# Fitting a minibinder to Ribonuclease VapC

A lone tryptophan sits among the leucines and alanines of a mostly helical site on Ribonuclease VapC from Deinococcus, with charged residues nearby. Our binder for this site is a 71-residue minibinder with three helices. All structures and binding changes here come from computer prediction, not measurement.

Target sequence: MIRLLLDTDTISLAVRGEGAVRRHLAATPLTELAVSSVTLMELEFGLSLKPARRAAVEAALSLWLPQVTVLDYGPQDALITAHIRVALRQQGQPTQPYDLLNAGMALARGLMLVTHNTREYERVDGLRLADWMGDTI

Starting binder: MDYEKVKEIGLKIYEEIKKKGFKDTEDMKKFYKKRYKELDEDFSDEISEEDDEALFGFIEIRLSQAKKQQQ

The two are predicted to dock like this:
């Protein structure tokens, strides 16, 4: 059963071998992992900007990423994202809308968002967070 | 470097490691490095250490996750 939603930064950290991220990935069953279609867009955008290193990075991801469940960003995710956006604006803490799309999906679907940018998301009521840079699972 | 060829090499080595069943990560990494060299005879000899570690790292992740699904 899907439990964890990985953001783009977490996948990028796994590619670079930073912190404990690869160990957390290796320890986590594929049946618990998902990425959003938004994260797929961000990964493709990043690869397109770095053509000199694209071959090896894209090859490494292609060994693994096709096996990961992809969640389509849908209407209920969008409604929850809008609520988060309003709440943060009313607190005087507006955040880039693209950063909130995965937060909206995670909250709408009861998933834990895996991200290194915990400070941006800790203000979102009810959102569960994990940061795989550290050894704590 | 042609990413389709790197991908094909990576998938082939993944399948070979899965079939052989290594218990020691160092033996598995030595096998990976030898096989990559043998399969990559038509490319430049300059894959960066960072890129090589990424490719092997995701082979390891995929192997580990496949084992957890077999429980």
């Amino acid at each position: 059963m899907i439990r964890l939603l990985l953001d783009t930064d977490t996948i990028s950290l796994a590619v670079r071998g930073e912190g404990a991220v690869r160990r957390h990935l290796a320890a986590t069953p594929l049946t618990e992992l998902a990425v959003s279609s938004v994260t797929l867009m961000e990964l493709e955008f990043g690869l397109s900007l770095k053509p000199a290193r694209r071959a090896a990075v894209e090859a490494a991801l292609s060994l693994w990423l096709p096996q990961v469940t992809v969640l389509d960003y849908g209407p209920q995710d969008a409604l929850i994202t809008a609520h988060i956006r309003v709440a943060l604006r009313q607190q005087g803490q507006p955040t880039q809308p693209y950063d909130l799309l995965n937060a909206g999906m995670a909250l709408a679907r009861g998933l834990m968002l895996v991200t290194h940018n915990t400070r941006e998301y800790e203000r979102v009521d009810g959102l569960r967070l994990a940061d795989w840079m550290g050894d704590t699972i | 470097m042609d990413y389709e060829k790197v991908k094909e090499i990576g998938l082939k080595i993944y399948e070979e490691i899965k079939k052989k069943g290594f218990k020691d990560t160092e033996d598995m990494k030595k096998f990976y490095k030898k096989r990559y060299k043998e399969l990559d005879e038509d490319f430049s000899d300059e894959i960066s250490e960072e890129d090589d570690e990424a490719l092997f790292g995701f082979i390891e992740i995929r192997l580990s996750q496949a084992k957890k699904q077999q429980q």

At the start, the binder's third helix makes most of the contacts. Its Phe58 lies against the target's Trp64 and neighbouring nonpolar residues, while its Glu50 and Asp51 pair with the target's Arg53. Each trial mutates the best binder so far, called the current lead.

## Trial 1: Glu53→Asp

The Glu53→Asp variant and the current lead are predicted to bind about equally: true or false? True. In the binder's third helix, the shorter acid keeps a backbone hydrogen bond to the target's Arg22 and adds a salt bridge with it. The new pairing brings no clear benefit, so Glu53 stays.

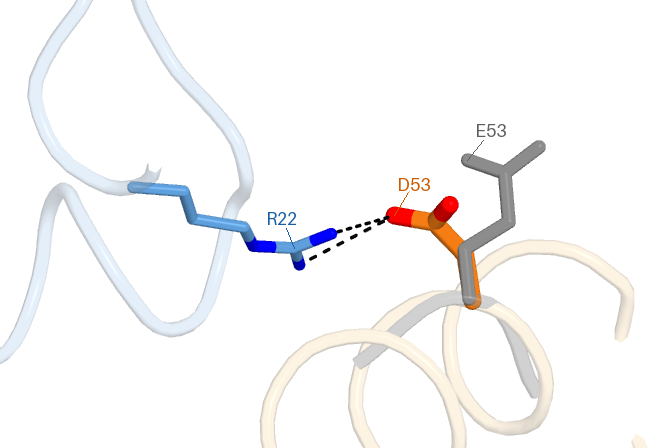
Glu53→Asp beside the target's Arg22, with the old side chain gray, the new one orange and target residues blue. Here and below, any dashes link polar atoms that lie close in one sampled model; only those that persist from model to model count as bonds in the text.

## Trial 2: Gln65→Glu

If we introduce Gln65→Glu, does predicted binding go down? Yes, sharply. Near the end of the third helix, Gln65 hydrogen-bonds to the target's Trp64 and the backbone of Leu25 and Thr28, and rests on Leu30. Glutamate only grazes the target's Ala26, and the binder shifts. A negative charge probably suits these backbone carbonyls and nonpolar groups poorly. We keep glutamine.

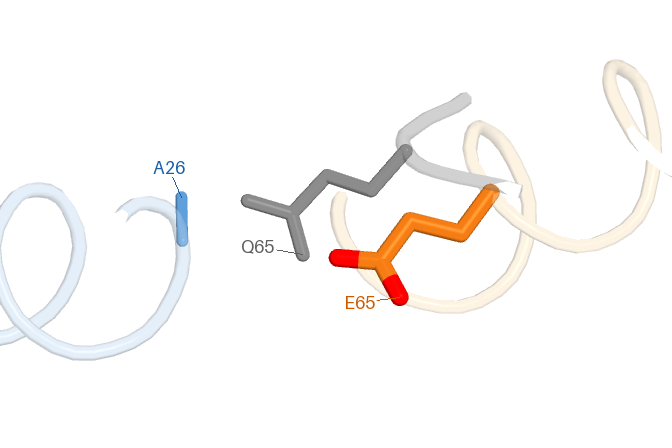
Gln65→Glu near the target's Ala26, with the old binder laid onto the new pose.

## Trial 3: Ala54→Val/Leu55→Ile

Does Ala54→Val/Leu55→Ile improve predicted binding? No, it is roughly neutral. In the third helix, Val54 packs against the target's Val15, Ala56 and Ala60, where alanine made only glancing contact. Ile55, however, loosens leucine's hold on the target's Ala60 and Leu63. Gain and loss may cancel, and neither mutation is kept.

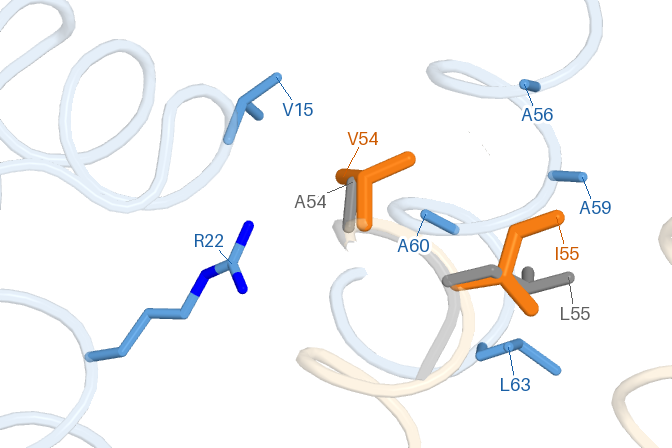
Ala54→Val/Leu55→Ile among the target's Val15, Ala56, Ala60 and Leu63.

## Trial 4: Ile61→Leu/Lys68→Met

True or false: Ile61→Leu/Lys68→Met leaves predicted binding about the same? True. Leu61 stays on the target's Leu25 and Ala26, trading Arg22 for Trp64. Met68 keeps lysine's contacts with the target's Ala27 and Pro29 and adds Thr28, while the binder's Leu55 slips off the target's Leu63. One set of hydrocarbon contacts seems as good as the other, and the lead stands.

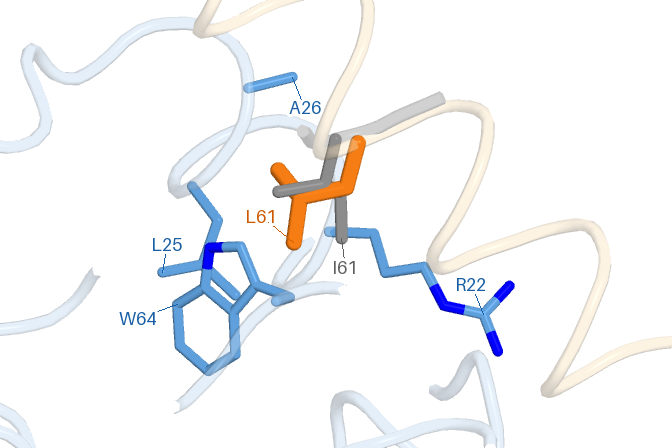
Ile61→Leu with the target's Arg22, Leu25, Ala26 and Trp64.

## Trial 5: Glu53→Trp/Gln69→Leu

Does predicted binding fall with Glu53→Trp/Gln69→Leu? Yes, steeply. In the lead, Glu53 bonds through its backbone to the target's Arg22, and Gln69 rests on the target's Leu30. The variant cannot be placed reliably, so there are no new contacts to interpret and neither mutation can be singled out. Both are dropped.

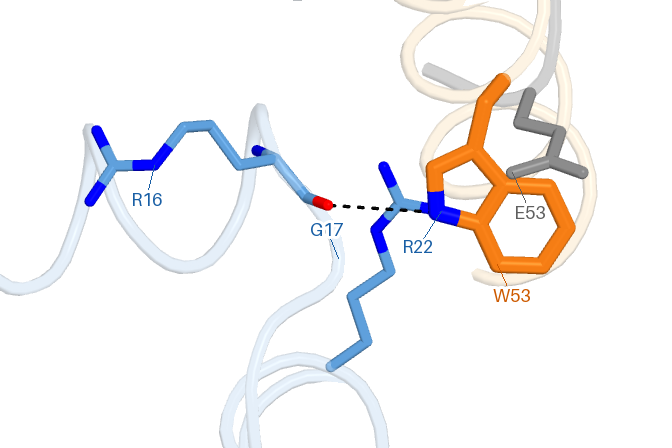
Glu53→Trp near the target's Arg16, Gly17 and Arg22.

## Trial 6: Tyr3→Phe

Is Tyr3→Phe predicted to improve binding? No, it makes little difference. This first-helix ring still lies on the target's Ala55 and Glu58 and now also meets Ala59. The hydroxyl appears dispensable in this pose, but the lead retains tyrosine.

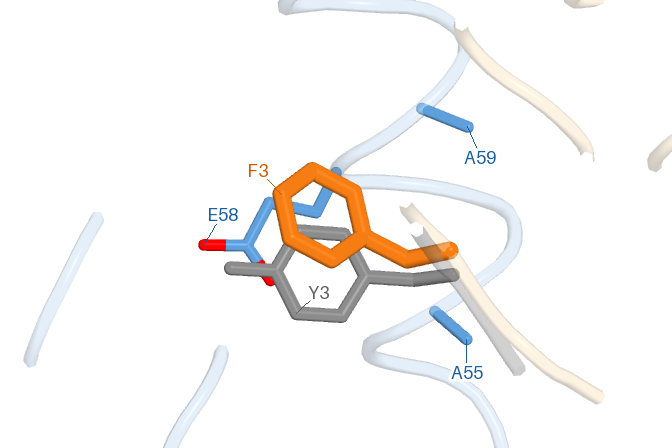
Tyr3→Phe against the target's Ala55, Glu58 and Ala59.

## Trial 7: Glu53→Gln/Leu55→Lys

The Glu53→Gln/Leu55→Lys variant should bind about as well as the current lead: true or false? False; it is predicted to bind worse. Gln53 keeps the backbone bond to the target's Arg22 but has no charge. Lys55 covers the target's Ala60 and Leu63, as leucine did, plus Ala59. Losing an acid beside arginine or placing a charge on a nonpolar patch could each be costly. Neither mutation goes forward.

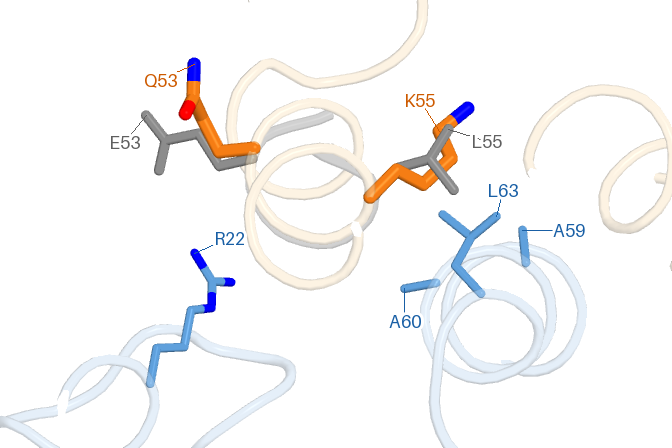
Glu53→Gln/Leu55→Lys with the target's Arg22, Ala59, Ala60 and Leu63.

## Trial 8: Ile17→Met

If we introduce Ile17→Met, does predicted binding go down? No, it holds steady. Neither side chain at this first-helix position makes lasting contact with the target, which probably explains the indifference. The lead is unchanged.

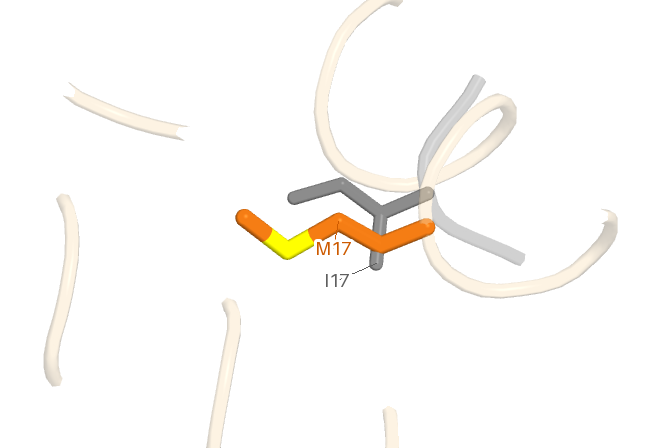
Ile17→Met, with no target residue close enough to draw.

## Trial 9: Gln65→Asn

Does Gln65→Asn improve predicted binding? Yes. Asparagine stays on the target's Leu30 but gives up glutamine's hydrogen bonds. Nearby, the binder's Phe58 and Arg62 gain packing on the target's Leu63, and its Ile61 reaches the target's Trp64, although its Leu55 and Arg62 each give up some other contact.

The shorter amide may let the helix settle better. This also suggests that glutamate's trouble in trial 2 went beyond lost hydrogen bonds. The variant becomes the current lead.

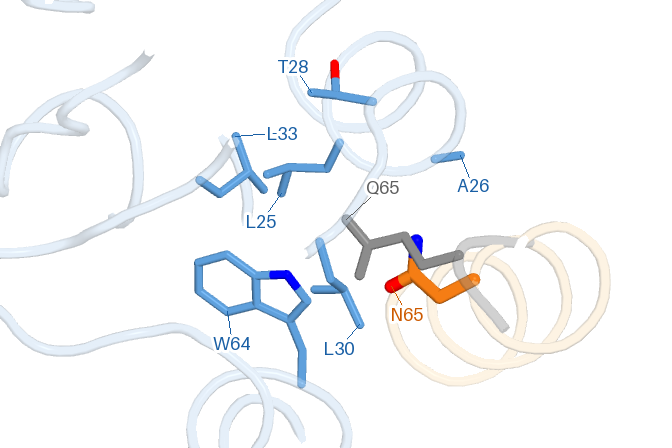
Gln65→Asn among the target's Leu25, Ala26, Thr28, Leu30 and Trp64.

## Trial 10: Asp51→Tyr/Arg62→Asn

True or false: Asp51→Tyr/Arg62→Asn is predicted to match the current lead? False; it does far worse. Tyr51 spreads over the target's Ala56, Ala59 and Ala60 but forfeits the salt bridge to Arg53. Asn62 keeps a hydrogen bond to the backbone of the target's Leu63 and adds one to Gln67, yet loses the packing on Leu63. The pose also shifts. Either loss could matter, and both mutations are discarded.

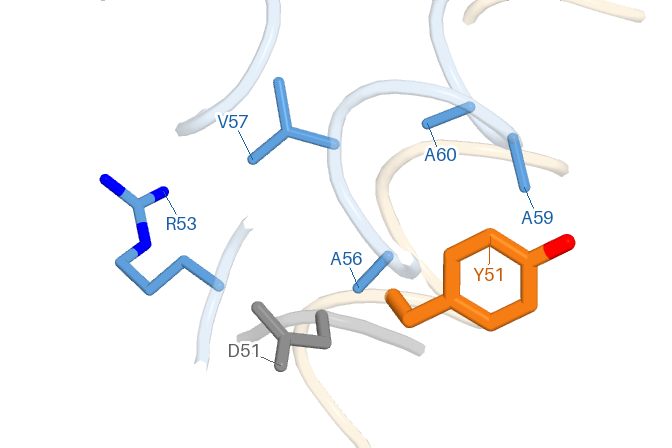
Asp51→Tyr near the target's Arg53, Ala56, Ala59 and Ala60.

## Trial 11: Ala54→Trp/Phe58→Val

Does Ala54→Trp/Phe58→Val lower predicted binding? Yes, greatly. In the lead, Ala54 just brushes the target, while Phe58 nestles among the target's Ala14, Val15, Ala60, Leu61, Leu63 and Trp64. The variant has no dependable pose. Valine may underfill that hollow, or tryptophan may crowd the surface beside it. We keep neither.

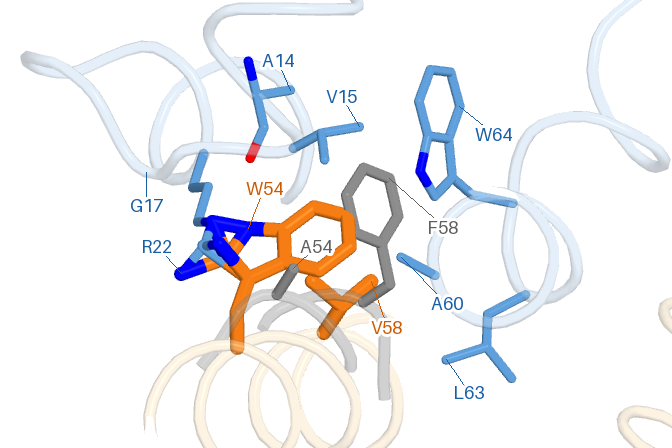
Ala54→Trp/Phe58→Val with the target's Val15, Arg22, Ala60 and Trp64.

## Trial 12: Asp51→Gln/Lys68→Pro

Does Asp51→Gln/Lys68→Pro improve predicted binding? No, it makes it worse. Gln51 still touches the target's Ala56 but cannot form a salt bridge with Arg53. Pro68 loses lysine's contacts with the target's Ala27 and Pro29 and may distort the helix end. Both could contribute, and the lead stands.

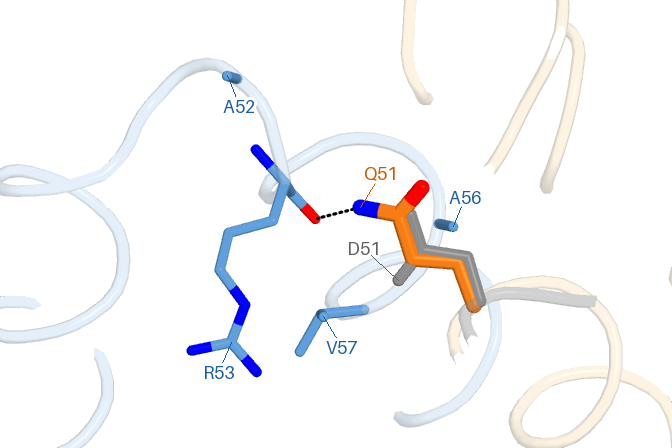
Asp51→Gln beside the target's Arg53 and Ala56.

## Trial 13: Glu53→Gln/Ala54→Asp

Glu53→Gln/Ala54→Asp and the current lead are predicted to bind about equally: true or false? False; the variant is far worse. Asp54 forms salt bridges with the target's Arg22 and Arg53, but Gln53 loses the backbone bond to Arg22, and the binder's Leu55 leaves the target's Ala60. The bridges may not repay the cost of a charge beside the target's Val15 and Ala60, though Gln53 could share the blame. Neither is kept.

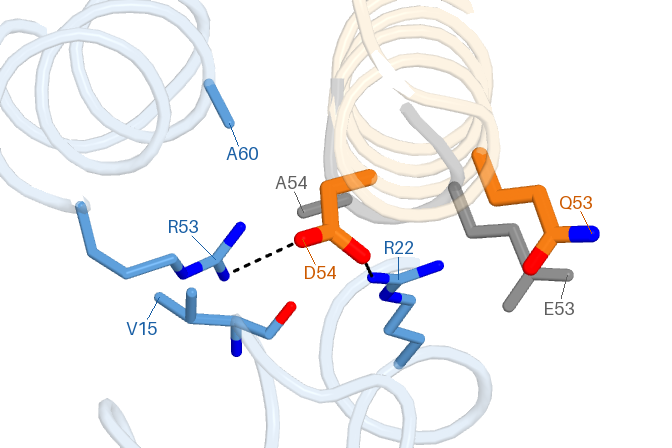
Glu53→Gln/Ala54→Asp with the target's Val15, Arg22, Arg53 and Ala60.

## Trial 14: Ala54→Leu/Ile59→Val

If we introduce Ala54→Leu/Ile59→Val, does predicted binding go down? No, it goes up. Leu54 fills space against the target's Val15, Val57 and Ala60, and Val59 packs on the target's Leu63, which Ile59 was only skimming. The pose shifts too: the binder's Met1 meets the target's Glu44, Leu47 and Glu58, and its Tyr3 moves to the target's Leu40, Leu65 and Val70.

A closer nonpolar fit is a plausible cause, though neither mutation can be credited alone. Similar Met1 contacts arise in trials 2 and 10, so they guarantee nothing. This variant becomes the current lead.

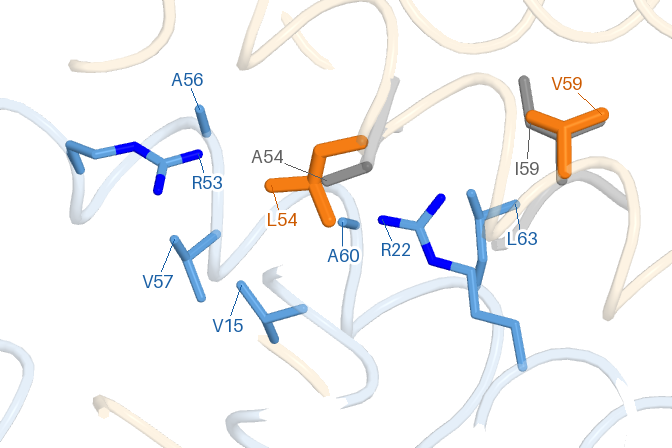
Ala54→Leu/Ile59→Val against the target's Val15, Val57, Ala60 and Leu63.

## Trial 15: Tyr3→Gly/Leu54→Val

Is Tyr3→Gly/Leu54→Val predicted to improve binding? No, it is much worse. Glycine has no side chain to offer the target's Leu40, Leu65 and Val70, and Val54 keeps the target's Val15 and Ala60 but misses Val57. The binder shifts, and its Met1 contacts go. Lost nonpolar bulk at either position may be responsible, so both mutations are dropped.

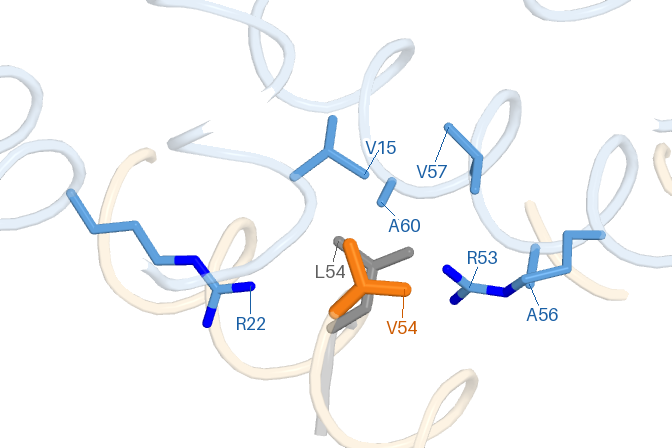
Leu54→Val near the target's Val15, Val57 and Ala60.

## Trial 16: Asp51→Glu

True or false: Asp51→Glu leaves predicted binding about the same? False; it falls a long way. Glutamate keeps the charge and still touches the target's Ala56, but the salt bridge to Arg53 disappears. The pose shifts, displacing the binder's Met1. Every replacement tried here loses that bridge, suggesting that length matters as well as charge. Asp51 stays.

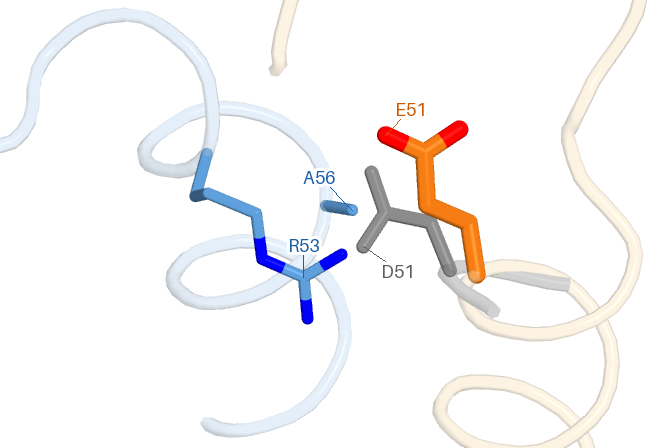
Asp51→Glu beside the target's Arg53 and Ala56.

## Trial 17: Ser64→Asp

Does predicted binding drop with Ser64→Asp? Yes, heavily. This third-helix serine hydrogen-bonds to the backbone of the target's Ala26. Aspartate still touches that residue but loses the bond, probably because it cannot donate a hydrogen to a carbonyl. Farther away, the binder's Glu50 loses its salt bridge to the target's Arg53. We keep serine.

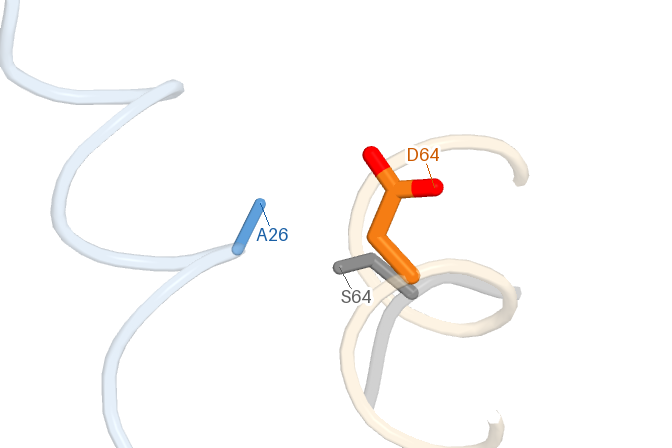
Ser64→Asp next to the target's Ala26.

## Trial 18: Val6→Gln/Tyr36→Lys

Does Val6→Gln/Tyr36→Lys improve predicted binding? No, it weakens it. Val6, in the first helix, rests on the target's Glu58 and Ser62, while Tyr36, in the second, covers the target's Ala59 and hydrogen-bonds to Ser62. In the shifted variant, Gln6 touches the target's Ala56 instead, and Lys36 makes no stable contact. Either original residue may help hold the lead's pose, and both remain.

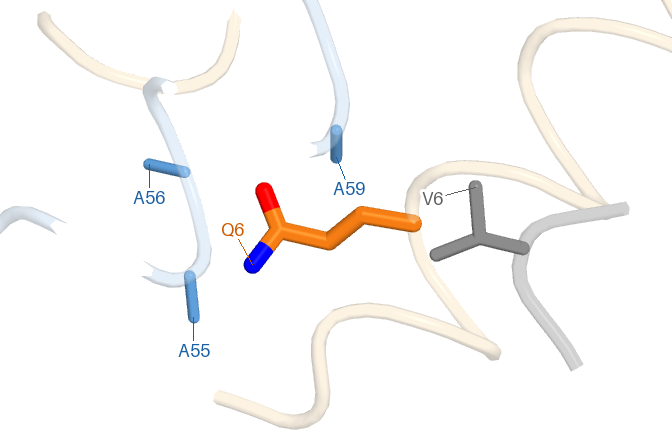
Val6→Gln near the target's Ala55, Ala56 and Ala59, with the old binder laid onto the new pose.

## Trial 19: Lys5→Pro

The Lys5→Pro variant is predicted to bind about as well as the current lead: true or false? False; it is far worse. Lys5 forms a salt bridge with the target's Glu58, whereas proline makes no lasting contact. The binder shifts, and its Met1 leaves its place. Proline may disrupt the first helix as well as remove the charge, and it is not kept.

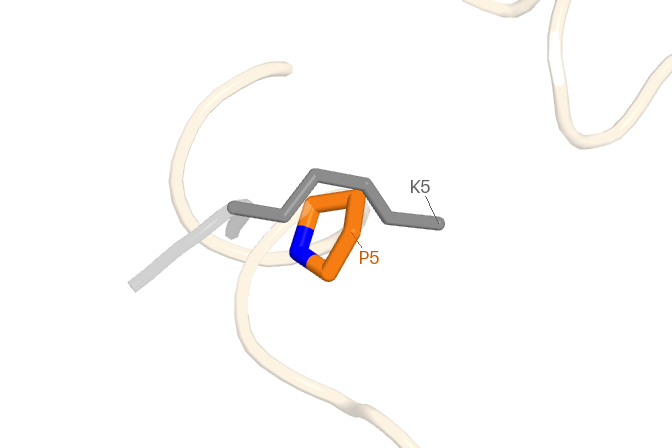
Lys5→Pro, with the old binder laid onto the new pose and no target residue close enough to draw.

## What this target wants from a binder

The best design overall comes from trial 14 and carries Ala54→Leu/Ile59→Val/Gln65→Asn. It is predicted to bind far better than the starting binder, with a confidently modelled interface.

Final binder: MDYEKVKEIGLKIYEEIKKKGFKDTEDMKKFYKKRYKELDEDFSDEISEEDDELLFGFVEIRLSNAKKQQQ

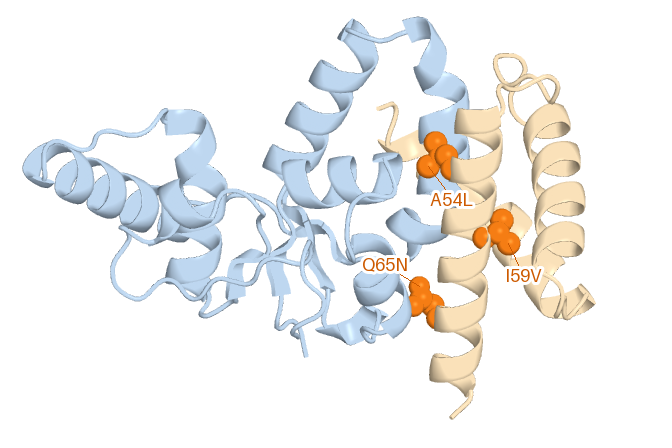
The whole final complex, with the target pale blue, the binder pale orange and the side chains that differ from the start as orange spheres.

The predictions favor a nonpolar centre on the binder's third helix. Phe58 supplies a large ring against the target's Trp64, flanked by aliphatic side chains at binder positions 54, 55, 59 and 61. Leu54 and Val59 are supported as a pair.

Around that centre, they favor short polar side chains. The binder's Asp51 pairs with the target's Arg53, and its Ser64 bonds to the backbone of the target's Ala26. Its Asn65, a small neutral amide, bonds to the backbone of the target's Leu25 and Ala26 in the final model. Either acid serves at binder position 53, beside the target's Arg22.

The final pose also uses the binder's Met1, Tyr3, Val6 and Tyr36 for packing, and its Lys5 as a positive partner for the target's Glu58. Most variants that disturb this arrangement combine mutations, so individual roles are less certain.

The predictions disfavor a longer acid at binder position 51, acids at 64 or 65, and proline at 5. With less certainty, they also disfavor charges at 54 or 55 and smaller side chains at 3 or 58. A new salt bridge alone is no assurance of better predicted binding.